Designing a nanobody against a Trm112 family protein

A lysine on a helix marks this site on the target, a Trm112 family protein from Pirellulaceae. Around it lie leucines and loops rich in acidic residues. Structures and outcomes here are computed, with each verdict drawn from a predicted interface and none from an experiment.

Target sequence: MIDEKLLKWVRCPITGQNLHPADDSLLTALNEKISAGDLRDRSDQLVGESLQGGLVSENAEYLYPVRGGIPSLVADAAIELGD

Starting nanobody: DVQLQASGGGSVQAGGSLRLSCVASQNIFSLYLMGWYRQVPGSQRERVALILGGYKRLAGSVEGRFTISRDNAKNSIYLQMNNLKPEDSAVYYCRARSRRTYWGQGTQVTVSS

In silico complex, binder last:
């Protein structure tokens, strides 16, 4: 689980927007896609490991995986939600 | 390959309701990132609603007035629009995304004061 105080210091690497923790319904939906082998990141690589958390941009355009409390804050690791 | 057909637009007076439907061809599952967008001439399309599995999100300007839903048996998503305002007038588009993005044809919503 990421410390909310650290969220003040991180921004979406694509849009510059603030990031917020993903809620459980979004994580559940994305993990269903992962289980079905149907989720890819921006580098077109299959996301094979379930998400323990995620950081979502303000407009819900991108989600960044969080695993072991460590976010993958790079453009290539983003999961596109709305673009 | 997914084809989307949106319907349900029309003219209503302010305070009225409309229900938009978007029917997909085959292979729409709960795993597609589905949504409704709208566009006023001269502006960019803006997202009105998003649905992915059990996750739903409405734009702040329509929250409390619009509801998005899905019927997987009918390969359809819906946008229930209540308490419509003149500023809701726009062409509404449905969208589906997996690896590719698919857009439906727009359906016009016109709300008169």
């Amino acid at each position: 689980m990421i410390d909310e105080k650290l969220l003040k210091w991180v921004r979406c690497p694509i849009t510059g927007q603030n990031l917020h923790p993903a809620d459980d319904s979004l994580l559940t939906a994305l993990n269903e896609k992962i289980s079905a082998g149907d989720l890819r990141d921006r580098s077109d690589q299959l996301v094979g490991e379930s998400l323990q958390g995620g950081l979502v941009s303000e407009n819900a355009e991108y989600l960044y995986p969080v695993r072991g409390g460590i976010p993958s804050l790079v453009a290539d690791a983003a999961i596109e939600l709305g673009d | 390959d997914v084809q989307l057909q949106a319907s349900g637009g029309g003219s209503v007076q302010a305070g009225g309701s409309l229900r938009l439907s978007c029917v997909a061809s085959q292979n729409i599952f709960s795993l597609y990132l589905m949504g409704w967008y709208r566009q006023v001439p001269g502006s960019q399309r803006e997202r009105v609603a998003l649905i992915l599995g059990g996750y739903k999100r409405l734009a702040g300007s329509v929250e409390g007035r619009f509801t998005i839903s899905r019927d997987n048996a009918k390969n359809s998503i819906y946008l229930q629009m209540n308490n419509l305002k003149p500023e809701d007038s726009a062409v509404y588009y449905c969208r589906a995304r997996s690896r590719r993005t698919y857009w439906g044809q727009g359906t016009q919503v016109t709300v008169s004061s």

Residues are numbered sequentially along each chain, without an antibody scheme. Initially, the binder's CDR1 and CDR2 loops meet the target helix bearing Lys33, CDR3 reaches the target's C-terminal tail, and framework Arg47 hydrogen-bonds to the backbone of target Asn59 and Ala60. All substitutions are in the binder. Each variant is built on and compared with the running best, at first the starting design.

1. What does Leu52→Ile/Gly53→Arg do in CDR2? Leu52 rests against target Ala29, Leu30 and Lys33, while Gly53 grazes Ala29. Predicted binding is weaker, and the model cannot place the variant reliably. Arginine may crowd the helix, but the two substitutions cannot be judged separately.

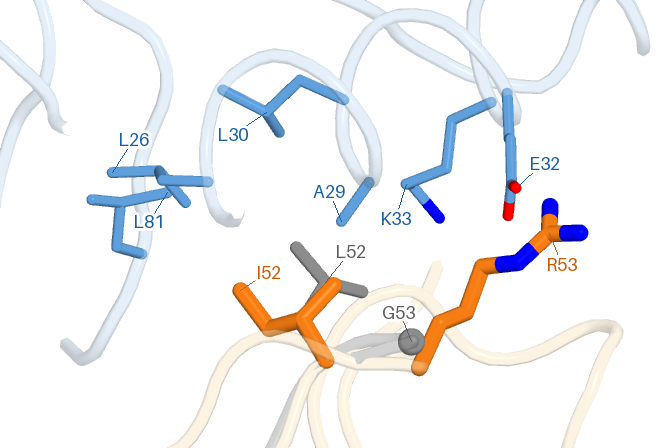
Leu52→Ile/Gly53→Arg is laid onto the earlier pose near target Ala29, Leu30 and Lys33, with old side chains gray, new ones orange and target residues blue. In every panel, a dashed line is a polar contact in that particular model; only those that persist from model to model count as bonds in the text.

2. How do two aromatic rings, Leu31→Phe/Leu50→Tyr, fare? In CDR1, Leu31 lies against target Glu32 and Lys33 and makes a backbone hydrogen bond to the latter; in CDR2, Leu50 brushes target Leu81. The variant is inferior by the score. Its placement is uncertain, so excess bulk is only a possible cause.

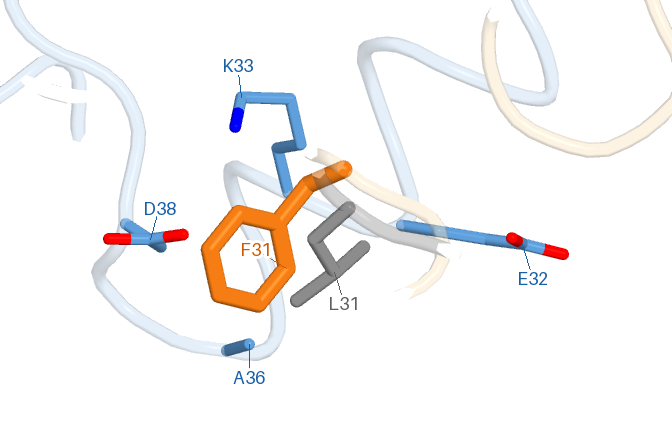
Leu31→Phe is overlaid on the earlier pose beside target Glu32 and Lys33.

3. What follows from Leu31→Ile/Leu52→Phe/Arg95→Asn? Both leucines contact the target helix, and Arg95 in CDR3 hydrogen-bonds to the backbone of target Gly82. Predicted affinity is lower. No dependable complex emerges, though asparagine is plausibly too short to keep that bond.

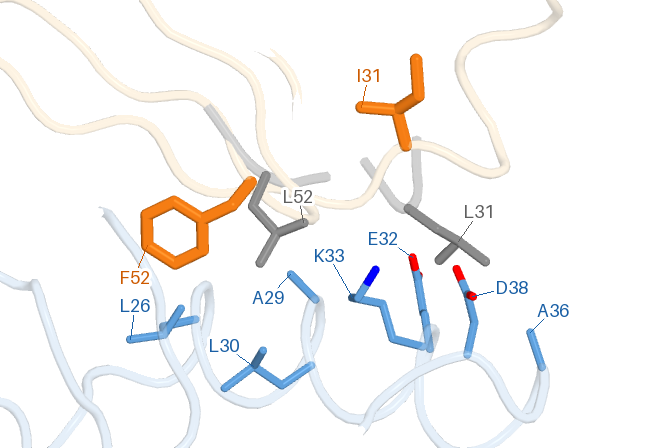
Leu52→Phe/Leu31→Ile is superimposed on the earlier pose near target Ala29, Glu32 and Lys33.

4. How does the model treat Leu33→Ile/Tyr55→Asp/Arg97→Lys? Leu33 in CDR1 touches target Leu81, Tyr55 in CDR2 covers target Asp23, Ser25 and Leu26, and Arg97 in CDR3 forms a salt bridge with target Glu80. The calculation disfavors the variant and leaves its position unresolved. Aspartate removes a broad ring and may be repelled by target Asp23.

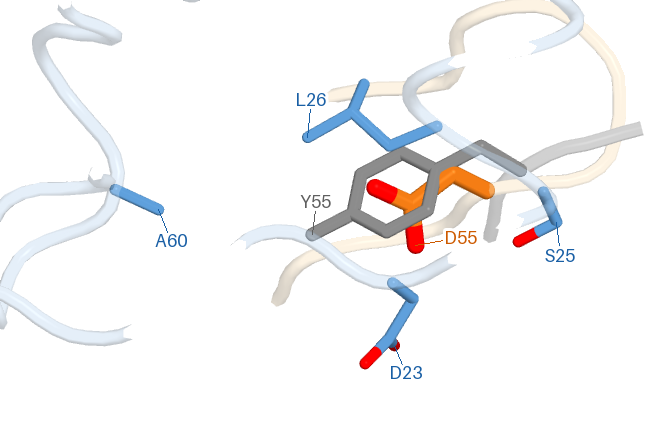
Tyr55→Asp appears with target Asp23, Ser25 and Leu26.

5. What happens with the larger side chains of Tyr32→Trp/Leu33→Trp/Gly53→Ile? Tyr32 in CDR1 skims target Lys33, Leu33 meets target Leu81, and Gly53 just reaches target Ala29. This variant is less likely to bind, by the model. There is no trustworthy pose, but the added volume may hold the surfaces apart.

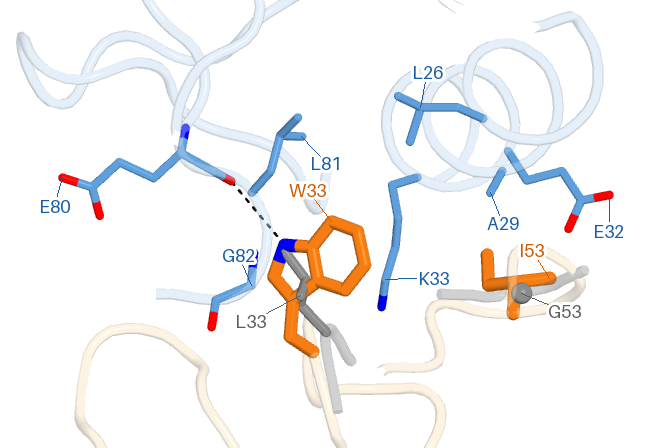
Leu33→Trp/Gly53→Ile is drawn with target Ala29, Lys33 and Leu81.

6. Where does Leu31→Phe/Leu50→Gln/Gly54→Arg lead? Leu31 sits against target Glu32 and Lys33, while Leu50 and Gly54 in CDR2 lightly touch target Leu81 and Ser25, respectively. Predicted binding is weaker, with no settled arrangement. Phe31 is shared with variant 2 and may fit poorly, although it is never tested alone.

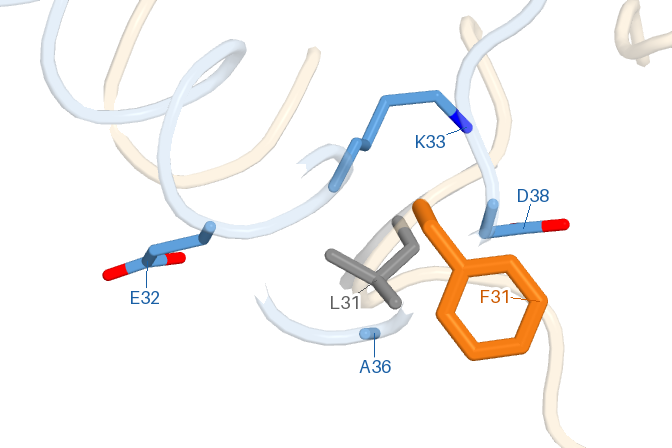
Leu31→Phe is laid onto the earlier pose near target Glu32, Lys33 and Ala36.

7. What is the effect of Leu52→Glu/Gly53→Glu/Arg57→Asn, all in CDR2? The first two positions face the helix around target Ala29; Arg57 hydrogen-bonds to the backbone of target Glu58 and leans on target Ala60. The result is inferior by the score and has no reliable pose. Burying carboxylates against a nonpolar patch would probably be costly.

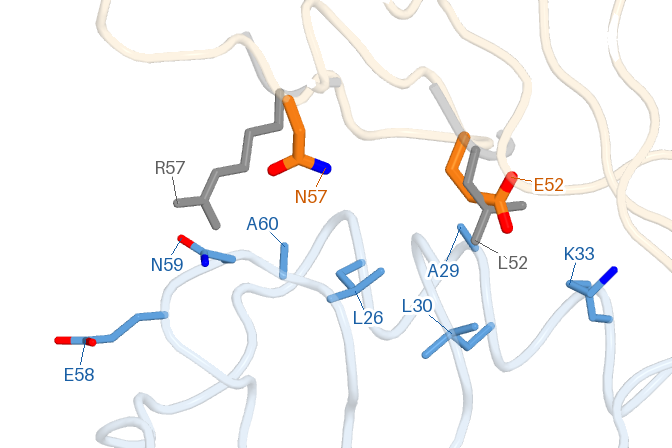
Leu52→Glu/Arg57→Asn is overlaid on the earlier pose with target Leu30, Glu58 and Ala60.

8. How does Gly54→Asn/Arg97→Asn compare? Gly54 grazes target Ser25, and Arg97 pairs with target Glu80. Predicted affinity is lower. The model offers no firm contacts to explain why, and the starting design remains the running best.

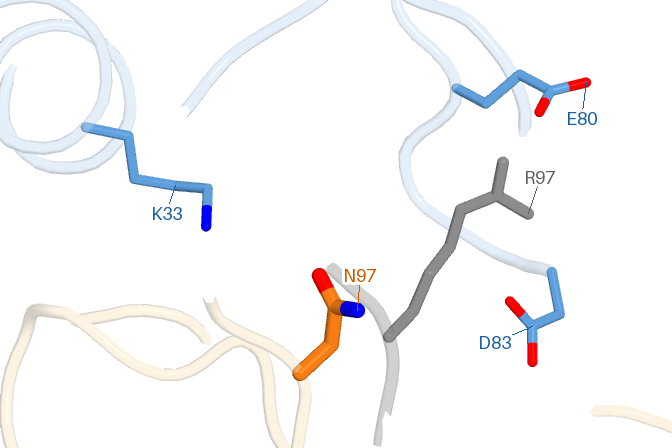
Arg97→Asn is shown with target Lys33, Glu80 and Asp83.

9. What comes of Leu33→Asp/Arg97→Ser? Leu33 makes a nonpolar contact with target Leu81, and Arg97 holds the salt bridge to target Glu80. Predicted binding is far stronger, and this becomes the running best. Binder Asp33 forms a salt bridge with target Lys33, while Ser97 only brushes the tail. Binder Arg47, Leu50 and Leu52 now engage target Leu81, although Leu31 and Leu52 give up some helix contact. The new charge pair and closer hold on the tail probably outweigh the losses, but neither substitution can claim the gain alone.

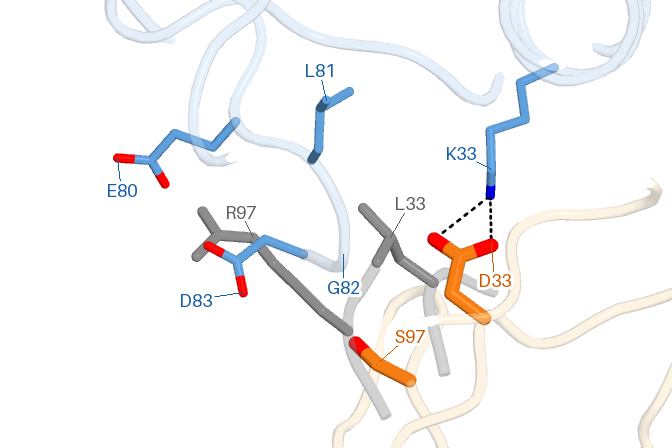
Leu33→Asp/Arg97→Ser appears with target Lys33, Glu80 and Leu81.

10. What does Tyr55→Asn/Arg95→Leu do on this background? Tyr55 lies over target Ser25 and Leu26; Arg95 bonds to the backbone of target Gly82 and now pairs with target Asp83. The variant is strongly disfavored by the calculation and cannot be placed with confidence. Losing both ring and charge may loosen helix and tail contacts together.

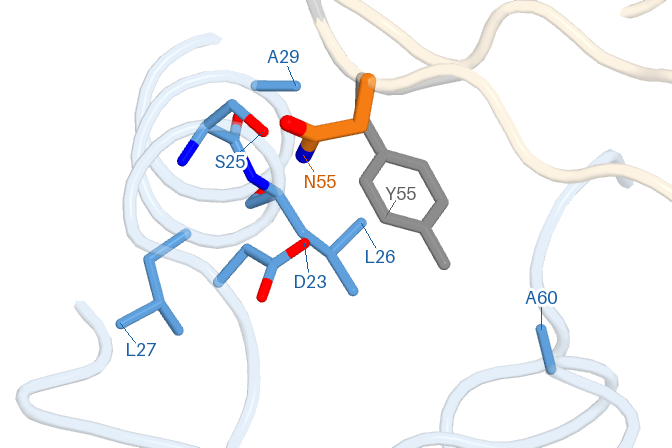
Tyr55→Asn is superimposed on the earlier pose beside target Ser25 and Leu26.

11. How does Asp33→Leu/Gly53→Thr/Tyr55→Arg turn out? Asp33 pairs with target Lys33, Gly53 skims target Ala29, and Tyr55 covers target Ser25 and Leu26. By the model, this variant is far less likely to bind. Its geometry is uncertain, but leucine cannot form the salt bridge, which likely contributes.

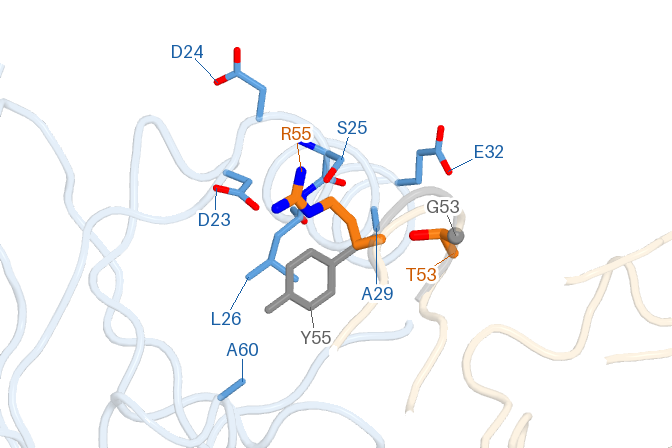
Tyr55→Arg/Gly53→Thr is laid onto the earlier pose near target Ser25, Leu26 and Ala29.

12. What about Tyr55→Trp/Arg57→His? Tyr55 contacts target Ser25 and Leu26, while Arg57 touches target Ala60 and bonds to the backbone of target Glu58. Predicted affinity is much lower. Without a dependable pose, the contacts give no explanation.

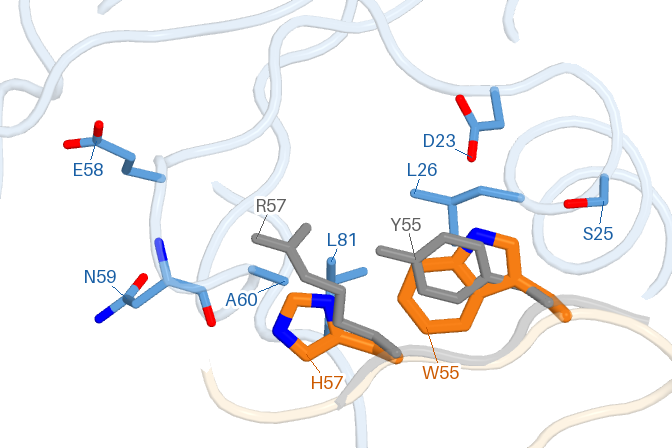
Tyr55→Trp/Arg57→His is overlaid on the earlier pose with target Leu26, Glu58 and Ala60.

13. What results from Leu50→Glu/Tyr55→Gln/Ser98→Ala? Leu50 presses against target Leu81, Tyr55 meets target Ser25 and Leu26, and Ser98 in CDR3 grazes target Asp83. The variant is far inferior by the score, and its placement is unresolved. Polar side chains at binder positions 50 and 55 may be poor partners for the target's leucines.

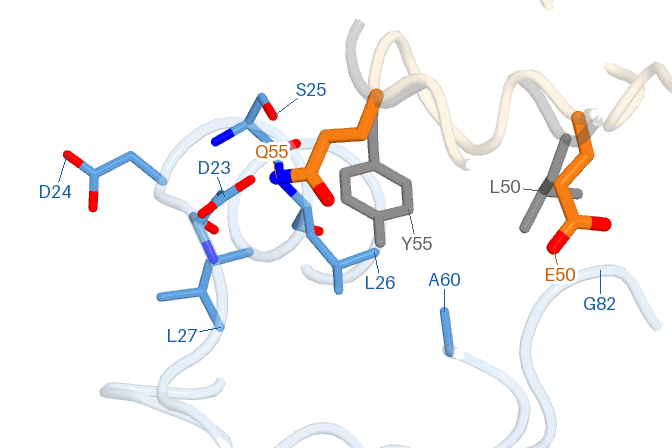
Tyr55→Gln/Leu50→Glu is superimposed on the earlier pose near target Ser25, Leu26 and Gly82.

14. How does Tyr55→Trp/Arg57→His/Ser98→Leu fare? Tyr55 rests on target Ser25 and Leu26, Arg57 engages target Glu58 and Ala60, and Ser98 just reaches target Asp83. Predicted binding is stronger, and all three substitutions are carried forward. Trp55 spreads across target Asp23, Ser25, Leu26 and Ala60; His57 keeps the Ala60 contact without the hydrogen bond; and Leu98 lies against target Asp38. Binder Leu31 settles against target Glu32 and Lys33, while binder Leu52 eases off target Leu81. Only Leu98 separates this from variant 12, so it makes the difference in this combination, perhaps by steadying a pose that accommodates the larger ring.

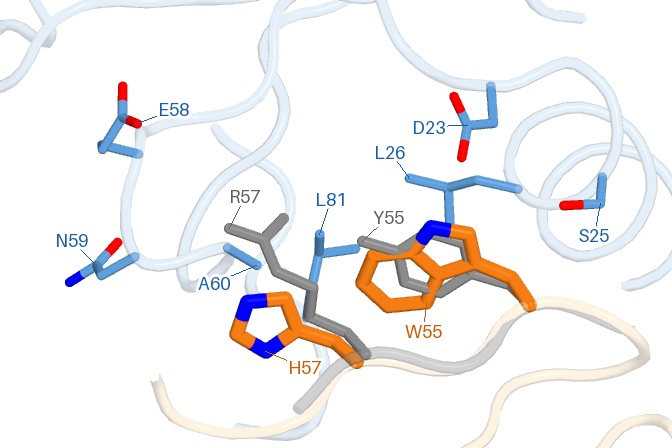
Tyr55→Trp/Arg57→His is drawn with target Asp23, Ser25, Leu26 and Ala60.

15. What does Leu52→Ile/Gly54→Ser change? Leu52 now only brushes target Leu26, Ala29, Leu30 and Leu81, and Gly54 skims target Ser25. The calculation favors the variant, making it the running best. Ile52 nestles against target Leu26 and Leu81, whereas Ser54 stays marginal. Isoleucine's branching may help it span helix and tail. It also appears in the disfavored variant 1, so any benefit seems to depend on its partner substitution or background.

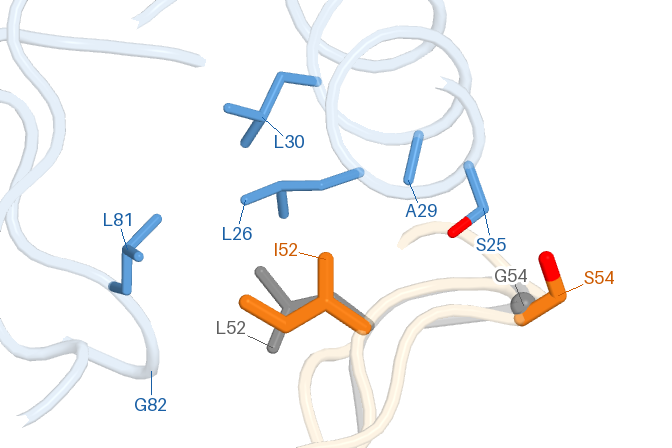
Leu52→Ile/Gly54→Ser is shown with target Ser25, Leu26 and Leu81.

16. Where does Leu50→Pro/Ser97→Tyr lead? Leu50 lies against target Leu81 and Gly82, and Ser97 lightly touches target Lys33, Gly82 and Asp83. Predicted affinity is far lower. Pro50 merely grazes target Gly82, Tyr97 finds no lasting partner, and binder Leu31 loses its hold on the helix. New contacts from binder Tyr37, Arg47 and Arg95 to target Gly82, Glu61 and Asp83, respectively, do not compensate. Proline may distort the start of CDR2 and tilt the binder.

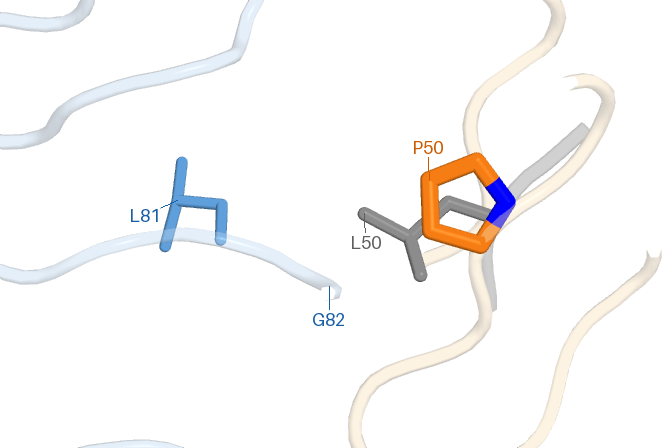
Leu50→Pro appears beside target Leu81 and Gly82.

17. What follows from Asp33→Val/Arg99→Asn? Asp33 pairs with target Lys33 and touches target Gly82, while Arg99 in CDR3 forms a salt bridge with target Asp38. The variant is less likely to bind, by the model. Val33 keeps the Gly82 contact, but Asn99 has no steady partner. Binder Arg47 also loses its bond to target Leu81, and binder Ile52 its fit against target Leu26. Removing both salt bridges is the likely cause, though their shares are unknown.

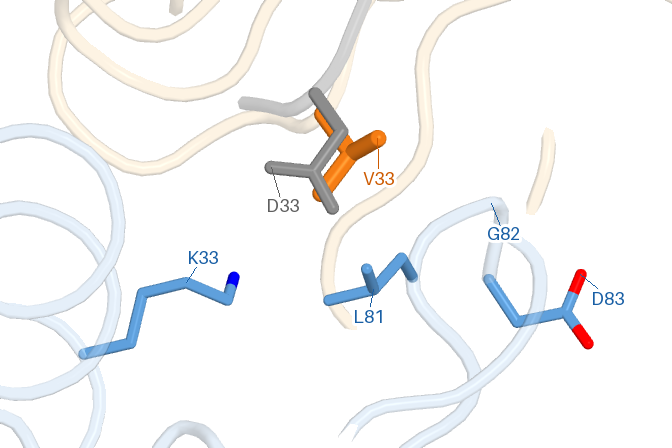
Asp33→Val is drawn with target Lys33 and Gly82.

18. How does Ser30→Arg/Tyr32→Phe in CDR1 compare? Ser30 brushes target Glu32, and binder Tyr32 has no consistent contact. Predicted binding is about the same, so the running best stands. Arg30 gains a salt bridge with target Glu32, Phe32 stays unengaged, and binder Leu31 loses its backbone hydrogen bond to target Lys33. The gain and loss may cancel.

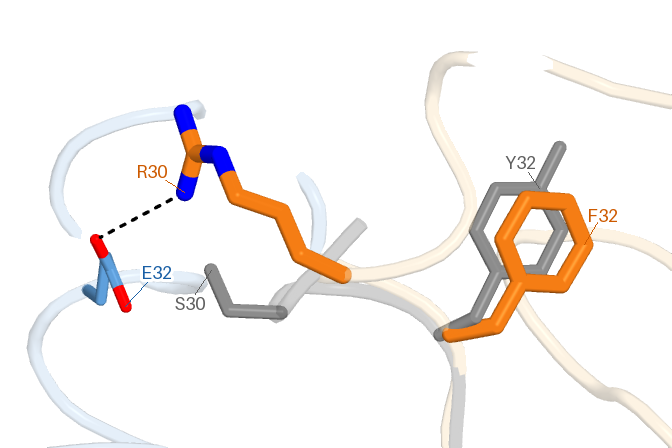
Ser30→Arg/Tyr32→Phe is shown with target Glu32.

The overall best is variant 15, which carries Leu33→Asp/Leu52→Ile/Gly54→Ser/Tyr55→Trp/Arg57→His/Arg97→Ser/Ser98→Leu. Its predicted binding is far stronger than that of the start, and its interface is modelled with confidence.

Final sequence: DVQLQASGGGSVQAGGSLRLSCVASQNIFSLYDMGWYRQVPGSQRERVALIIGSWKHLAGSVEGRFTISRDNAKNSIYLQMNNLKPEDSAVYYCRASLRRTYWGQGTQVTVSS

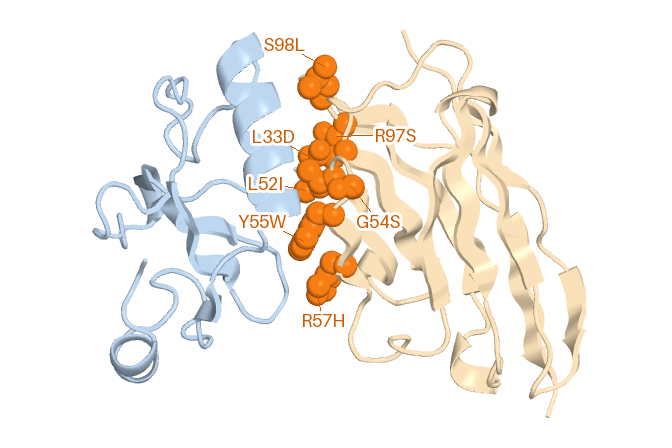
The whole final complex shows the target in pale blue and the binder in pale orange, with side chains that differ from the start as orange spheres.

The predictions favor a binder that holds the target's helix and tail together. For the nonpolar contacts, they favor Leu50 and Ile52 against target Leu81, a broad Trp55 over target Leu26 and its neighbors, and Leu31 along target Glu32 and Lys33. Trp55 and His57, which both meet target Ala60, are favored as a pair only with Leu98 beside target Asp38. For the polar contacts, they favor an acid at binder position 33 facing target Lys33, Arg99 facing target Asp38, and the long side chains of Arg47 and Arg95 donating hydrogen bonds to the target's loop backbones.

The calculation disfavors variants with proline or polar residues at binder position 50, nonaromatic residues at 55, phenylalanine or isoleucine at 31, or any tested replacement for Gly53. Because these substitutions always come with others, they are cautions rather than rules. An extra salt bridge at the rim need not raise predicted affinity, so each new contact is best weighed against what is lost elsewhere.